Biochemist: The target is a DUF6894 domain-containing protein from Nitrobacteraceae.

Target sequence: MQKFFFDMKDGVPHRDKVGIEFKTQSEAIDYCKEIVRHFRDESLRDDQDLEISVVNALGREVHRQFVHRQNDDGD

Starting antibody Fv: VH: QVQLVQSGAEVKKPGASVKVSCKAFGYTFTDYVIHWVRQAPGQGLEWVGWIFPKFGPKNYAQKFQGRVTMTRDTSISTAYMELSRLRSDDTAVYYCARSRLFMFSLKIWGQGTMVTVSS VL: DIQMTQSPSSVSASVGDRVTIACRASESFLNGLNWYQQRPGKAPQLLIYAASNLESGVPSRFSGSGSGTDFTLTINSLQPEDFATYYCQQGLGSPVTFGGGTKLEIK

Modelled complex:
Amino acid sequence: MQKFFFDMKDGVPHRDKVGIEFKTQSEAIDYCKEIVRHFRDESLRDDQDLEISVVNALGREVHRQFVHRQNDDGD
Amino acid sequence: QVQLVQSGAEVKKPGASVKVSCKAFGYTFTDYVIHWVRQAPGQGLEWVGWIFPKFGPKNYAQKFQGRVTMTRDTSISTAYMELSRLRSDDTAVYYCARSRLFMFSLKIWGQGTMVTVSS
Amino acid sequence: DIQMTQSPSSVSASVGDRVTIACRASESFLNGLNWYQQRPGKAPQLLIYAASNLESGVPSRFSGSGSGTDFTLTINSLQPEDFATYYCQQGLGSPVTFGGGTKLEIK
């Protein structure tokens, strides 16, 4: 089990102080994608700059995604 | 239609454990978060924790860390909360409730399960 | 953890009155404040989500406002069925915290 943190930014950083345990980093990134999907399904859409960062226990950002716009991160 | 149905009332002695179930109907169980919230007689609402059934990630309120375990069985659309080393101040109605991921508005609530801890 | 302070702890009012309940957070958070009604012997019911959005089926006499740390629930033209306890709650991520509740008594 590895702990990951889900920081939010909407003009002002909002750090996740608790974190969530996952078996793998891939699961933590998939969880972030589920968060974004749930936000996009919500009728309230108030900020194109709202962003979620997935941070590991060493403080490294392993994934970043805009909530209301598509990331241009290439695949 | 969409509903959460909880297991029946429990009477326990101090030091025992209790496991409350919460069965989901009318929606895709793995798409939503299940929270557990308790309410002691005459008191306010106290969040215990949540589980996301799809991957199984969970968080517990710090007060319950080490005594609570939240699990799920996706084949029967059921979430569980087990509380160990019970004491008299654990006497409460225990609710399960459903929310979307991360945006924790608790839209659907179970009927509650009374857990009484007495000598 | 973000502490949620509700005031007043109880209020007595008449049918037709306007009642306002306050909720204050110990620190600012993204719009995620929710309001619940709990009638005696019943599970809580969601009234307002994300500070100001009325949940489906909730009468229009209920409204929510506020941002940052200060939030209010307002009931216009109080009805006999509004006898209940009201809770605010924040929960963008973890942990989830509830206010202490406001008991509304109707004469």

All structures and binding effects here are computed by a model, not measured.

Numbering each chain sequentially, what does proline in place of heavy-chain (HC) Arg100 do?

Structural biologist: That CDR-H3 arginine rests against target His38. The mutant is expected to be a stronger binder and becomes the incumbent. Proline meets target Leu44, while HC Tyr32 gains a hydrogen bond to target Glu42 and HC Met103 reaches target Arg45. The rigid ring may settle the loop and position its neighbours.

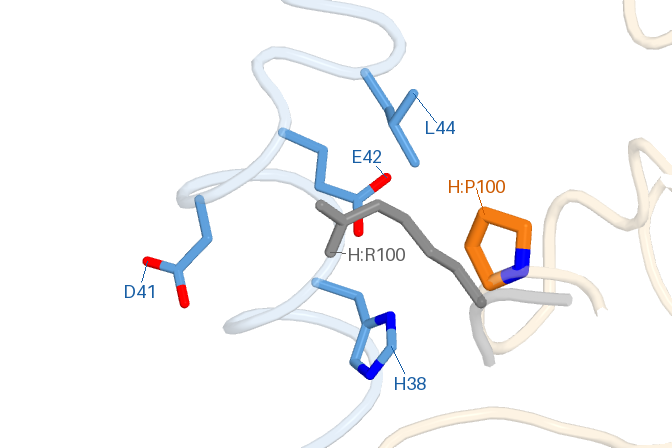
Proline (orange) in place of HC Arg100 (gray), with target His38, Asp41, Glu42 and Leu44 (blue). Only one of the repeated predictions is pictured each time, with dashes for its possible hydrogen bonds; only those that persist from model to model count as bonds in the text.

Biochemist: And tryptophan in place of HC Asn59?

Structural biologist: The asparagine, in CDR-H2, hydrogen-bonds to the backbone of target Gly19. This swap is predicted to weaken binding sharply. The model finds no reliable pose, but a bulky indole probably cannot reproduce that close polar contact.

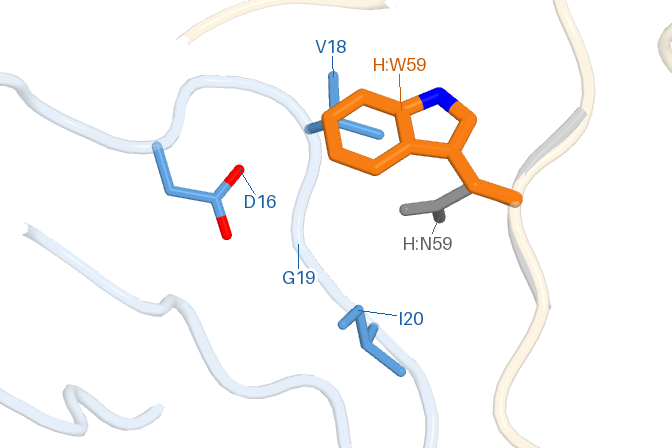
Tryptophan in place of HC Asn59, overlaid on the incumbent's pose, with target Asp16, Val18, Gly19 and Ile20.

Biochemist: What about isoleucine in place of HC Trp50?

Structural biologist: This CDR-H2 tryptophan lies against target Ile20. By the model, the mutant is far less likely to bind. Its placement is uncertain, though isoleucine, while still hydrophobic, may be too small to span the gap.

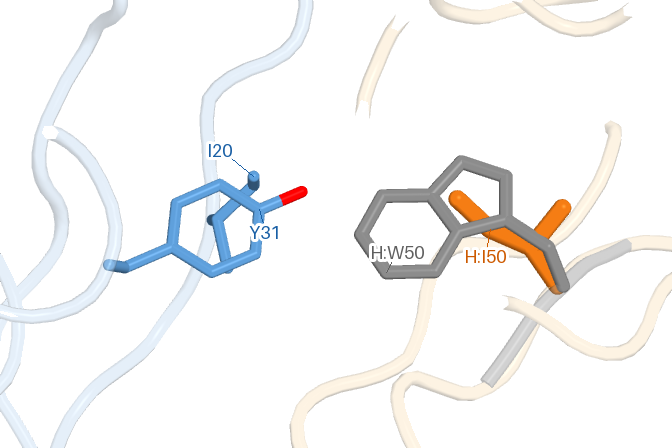
Isoleucine in place of HC Trp50, overlaid on the incumbent's pose, with target Ile20 and Tyr31.

Biochemist: On the light chain (LC), how does isoleucine in place of Leu30 fare?

Structural biologist: The leucine, in CDR-L1, touches target Met8 and His14. Predicted binding is about the same, so the incumbent stays. Isoleucine keeps both contacts and adds target Arg45, which apparently counts for little.

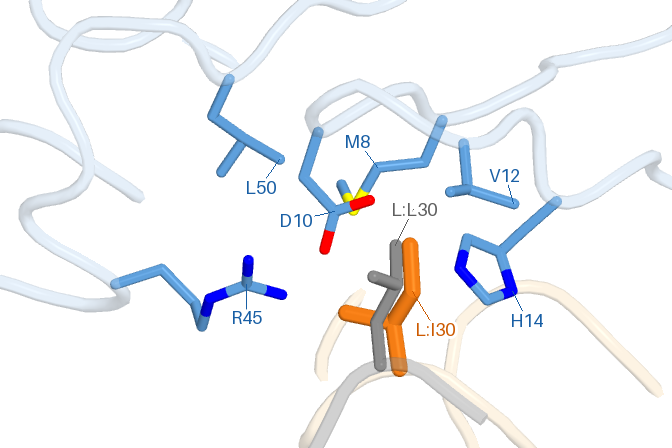
Isoleucine in place of LC Leu30, with target Met8, Asp10, Val12, His14, Arg45 and Leu50.

Biochemist: And isoleucine in place of LC Ser94?

Structural biologist: This CDR-L3 serine sits against target Val18. The swap is predicted to be very harmful. Isoleucine touches the same valine, so the contacts don't explain the loss. Perhaps a larger, branched side chain strains the loop.

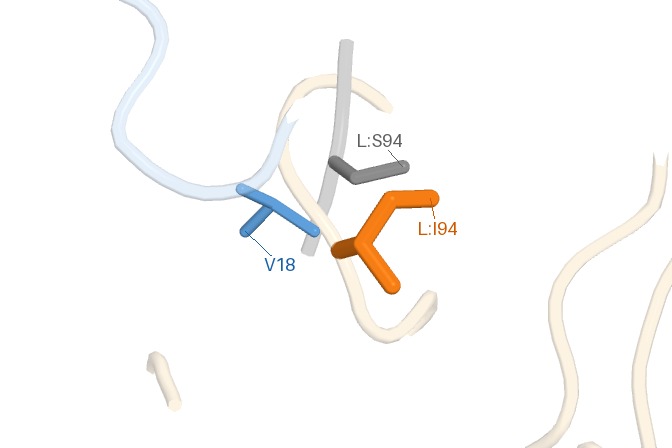
Isoleucine in place of LC Ser94, with target Val18.

Biochemist: What happens with glutamate in place of HC Leu101?

Structural biologist: The CDR-H3 leucine nestles among Tyr31, Glu34, Ile35 and His38 on a target helix, and its backbone hydrogen-bonds to that histidine. A much weaker binder is expected. No dependable pose emerges, but glutamate would probably bury a charge in a largely nonpolar spot, beside the like charge of target Glu34.

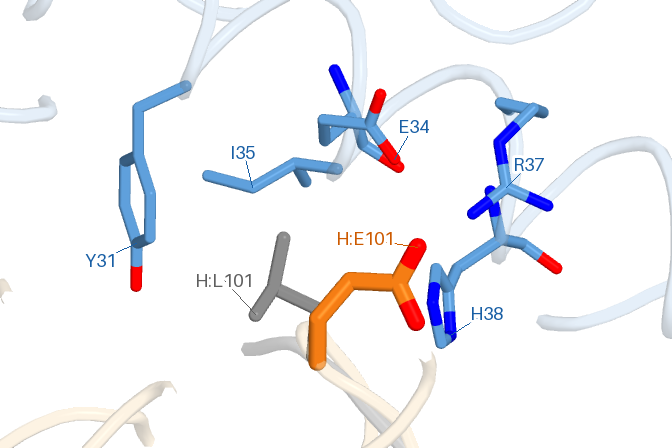
Glutamate in place of HC Leu101, overlaid on the incumbent's pose, with target Tyr31, Glu34, Ile35, Arg37 and His38.

Biochemist: How about methionine in place of HC Phe102?

Structural biologist: That CDR-H3 ring contacts target Met8, Ile35 and Phe39. The swap is predicted to strengthen binding and joins HC Pro100 in the incumbent. Methionine keeps those partners and reaches target Phe6, while HC Pro100 picks up target His38. A flexible chain may fit this hydrophobic pocket between helix and strand better than a rigid ring.

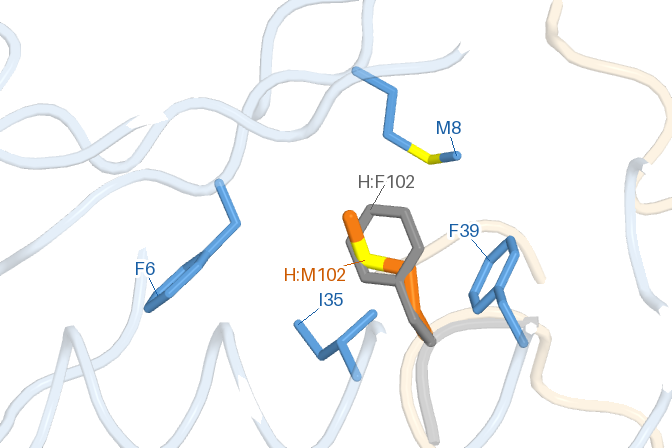
Methionine in place of HC Phe102, with target Phe6, Met8, Ile35 and Phe39.

Biochemist: What does glycine in place of HC Phe55 do?

Structural biologist: From CDR-H2, the phenylalanine covers target Asp30, Tyr31 and Glu34. The model makes binding far less likely and cannot place the mutant with confidence. Glycine presumably gives up the packing against the helix and may loosen the loop.

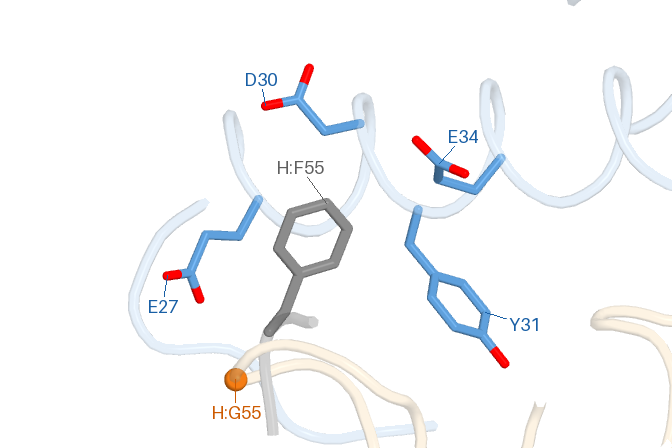
Glycine in place of HC Phe55, overlaid on the incumbent's pose, with target Glu27, Asp30, Tyr31 and Glu34.

Biochemist: And next door, histidine in place of HC Lys54?

Structural biologist: The lysine forms a salt bridge with target Glu34. This mutant is expected to be a far weaker binder. Its pose is unresolved, but histidine, shorter and mostly neutral, is unlikely to sustain the bridge.

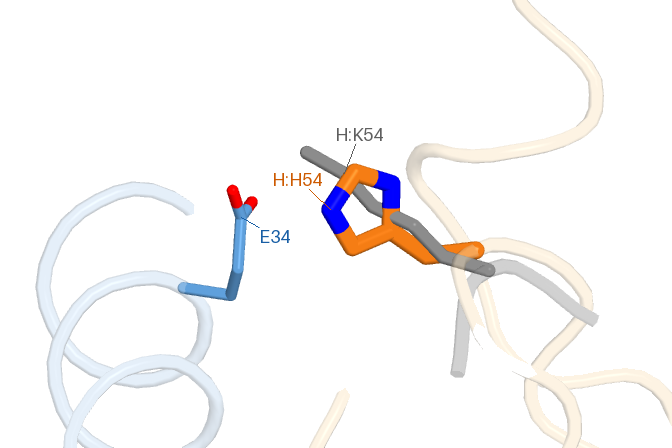
Histidine in place of HC Lys54, with target Glu34.

Biochemist: What about proline in place of HC Leu101?

Structural biologist: The leucine still touches target Tyr31, Glu34, Ile35 and His38, with its backbone bond to the histidine. Proline is predicted to be helpful and is carried into the incumbent. It loses that bond and the Glu34 contact but keeps the rest. HC Phe55 trades target Glu34 for Glu27, HC Pro57 leaves target Tyr31, and HC Asp31 comes near the like-charged target Glu34. These contacts alone don't explain the gain. Consecutive prolines may hold CDR-H3 in its binding shape while keeping this spot nonpolar.

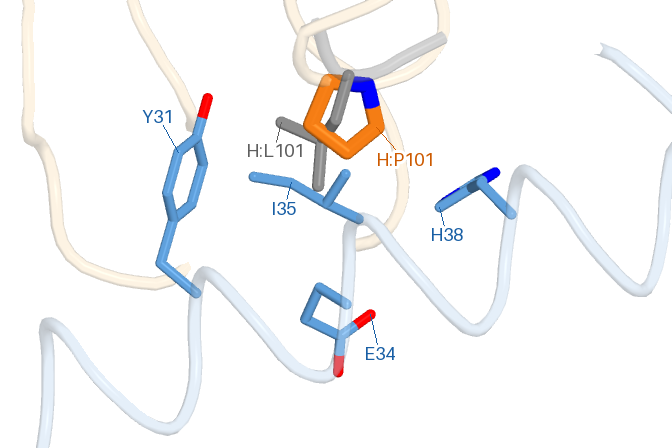
Proline in place of HC Leu101, with target Tyr31, Glu34, Ile35 and His38.

Biochemist: How does valine in place of HC Met102 compare?

Structural biologist: The methionine spans target Phe6, Met8, Ile35 and Phe39. Valine is predicted to weaken binding greatly. It holds only Ile35 and Phe39, and HC Met103 loses target Leu44, although HC Pro101 gains a backbone hydrogen bond to target Tyr31. Valine seems too short to reach the strand side of the pocket.

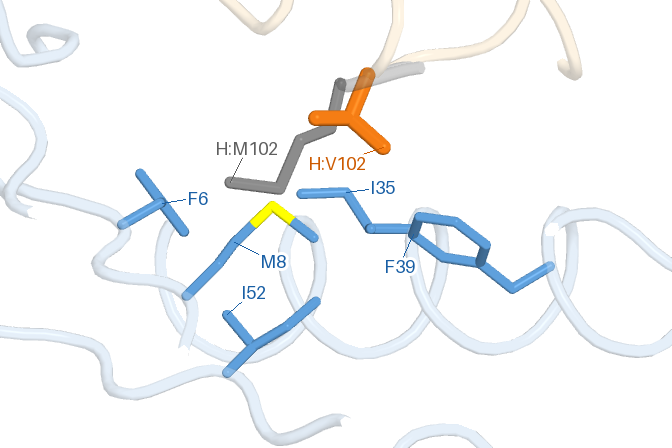
Valine in place of HC Met102, with target Phe6, Met8, Ile35, Phe39 and Ile52.

Biochemist: And leucine in place of HC Met103?

Structural biologist: This CDR-H3 methionine leans on target Phe39, Leu44 and Arg45. The swap is predicted to be harmless but no help, so methionine stays. Leucine drops the arginine and retains the hydrophobic partners, which are probably the ones that matter.

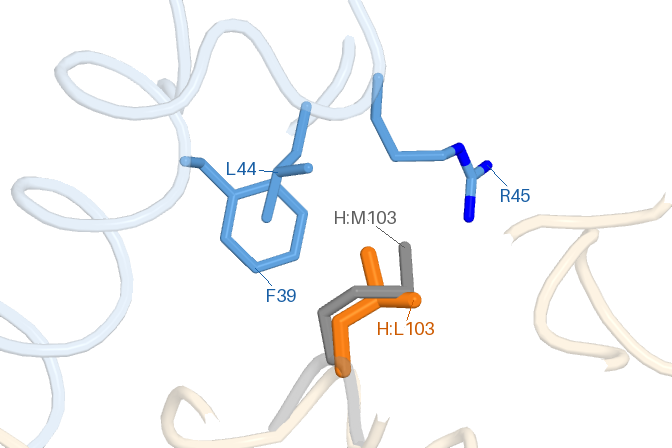
Leucine in place of HC Met103, with target Phe39, Leu44 and Arg45.

Biochemist: What of glutamate in place of LC Tyr49?

Structural biologist: That framework tyrosine only grazes target Leu44. The mutant is expected to bind about as well, leaving the incumbent unchanged. Glutamate makes the same glancing contact, probably too peripheral for its charge to matter.

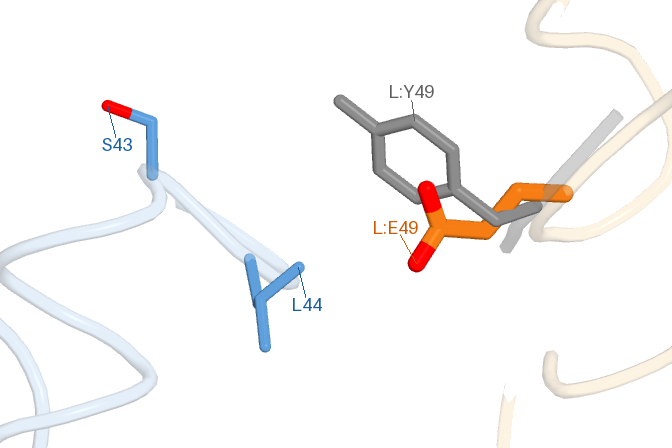
Glutamate in place of LC Tyr49, with target Ser43 and Leu44.

Biochemist: What does aspartate in place of LC Leu30 do?

Structural biologist: The leucine touches target Met8 and His14. By the model, binding is about as likely as before, and the swap is not kept. Aspartate loses both contacts and just brushes target Arg45, while HC Met102 gains target Ile52. The leucine's packing appears dispensable.

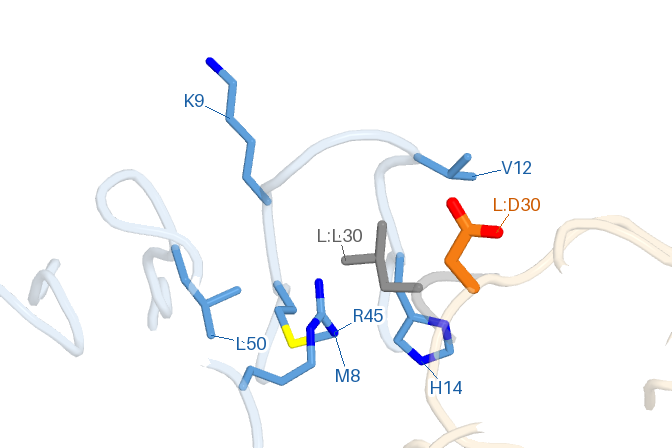
Aspartate in place of LC Leu30, with target Met8, Lys9, Val12, His14, Arg45 and Leu50.

Biochemist: And phenylalanine in place of LC Leu30?

Structural biologist: Starting from the same contacts with target Met8 and His14, the swap is predicted to be neutral, so leucine remains. The ring merely skims the histidine. With isoleucine and aspartate also tolerated, this position seems to contribute little.

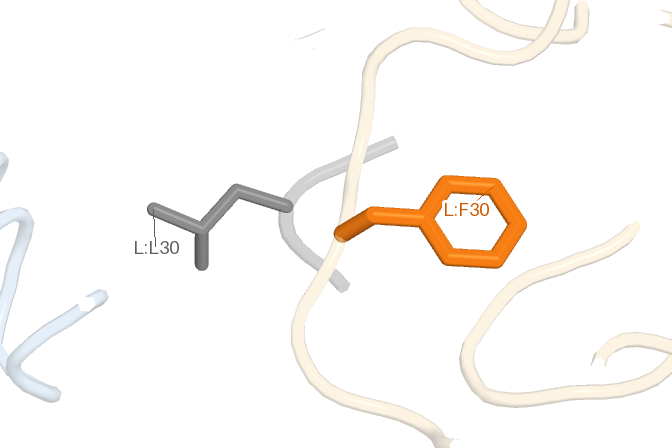
Phenylalanine in place of LC Leu30, with the incumbent overlaid on the mutant's pose and no target residue near enough to draw.

Biochemist: How about tyrosine in place of HC Asp31?

Structural biologist: This CDR-H1 aspartate forms a salt bridge with target Arg37 and a backbone hydrogen bond to target His38, but lies near the negative target Glu34. Predicted binding hardly changes, and the incumbent stands. Tyrosine keeps the backbone bond and rests against the arginine, while HC Phe55 loses target Tyr31. Relief from repulsion may offset the lost salt bridge.

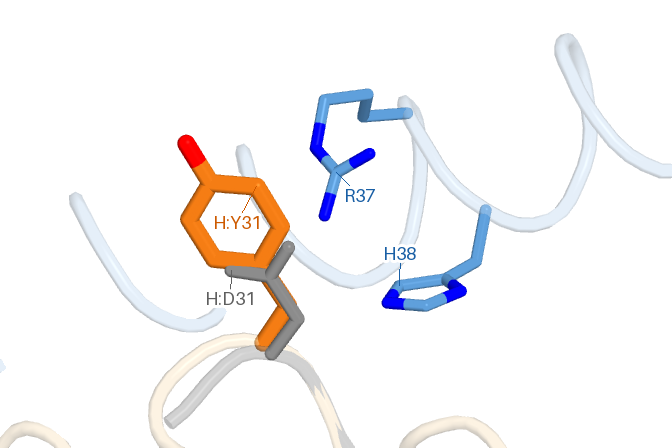
Tyrosine in place of HC Asp31, with target Arg37 and His38.

Biochemist: Which design comes out best overall?

Structural biologist: The one with proline in place of HC Arg100, proline in place of HC Leu101 and methionine in place of HC Phe102. It is expected to be a far stronger binder than the start, and its interface is modelled with confidence.

Final sequence: VH: QVQLVQSGAEVKKPGASVKVSCKAFGYTFTDYVIHWVRQAPGQGLEWVGWIFPKFGPKNYAQKFQGRVTMTRDTSISTAYMELSRLRSDDTAVYYCARSPPMMFSLKIWGQGTMVTVSS VL: DIQMTQSPSSVSASVGDRVTIACRASESFLNGLNWYQQRPGKAPQLLIYAASNLESGVPSRFSGSGSGTDFTLTINSLQPEDFATYYCQQGLGSPVTFGGGTKLEIK

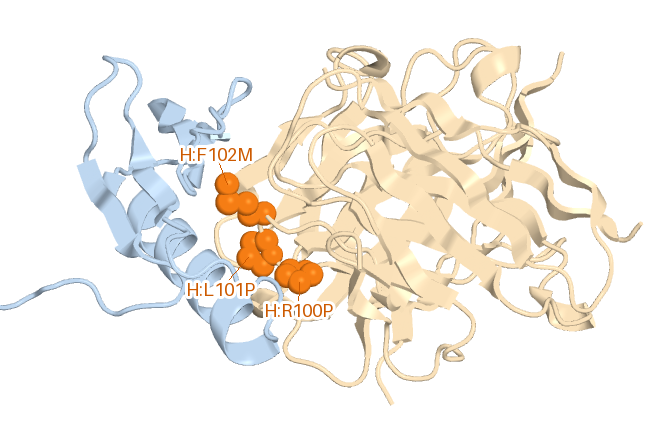
The final complex, with the target pale blue, the binder pale orange and the side chains that differ from the start as orange spheres.

Biochemist: So what does this target want from a binder?

Structural biologist: The predictions favor a nonpolar, probably stiff CDR-H3, with prolines at HC 100 and 101 against the helix bearing target His38. HC 102 does best with a long, flexible hydrophobic side chain reaching target Phe6, Met8, Ile35 and Phe39, while either methionine or leucine serves at HC 103.

In CDR-H2, they favor keeping large aromatics at HC 50 and 55, for target Ile20 and the helix, lysine at HC 54 for target Glu34, and asparagine at HC 59 for the backbone of target Gly19. Each of those preferences rests on a single swap, as does the one for a small serine at LC 94. LC 30, LC 49 and HC 31 tolerate the changes tried, without predicted gain.

By the model, the things to avoid are negative charge at HC 101, short side chains at HC 50, 55 or 102, loss of the positive charge at HC 54, and added bulk at HC 59 or LC 94.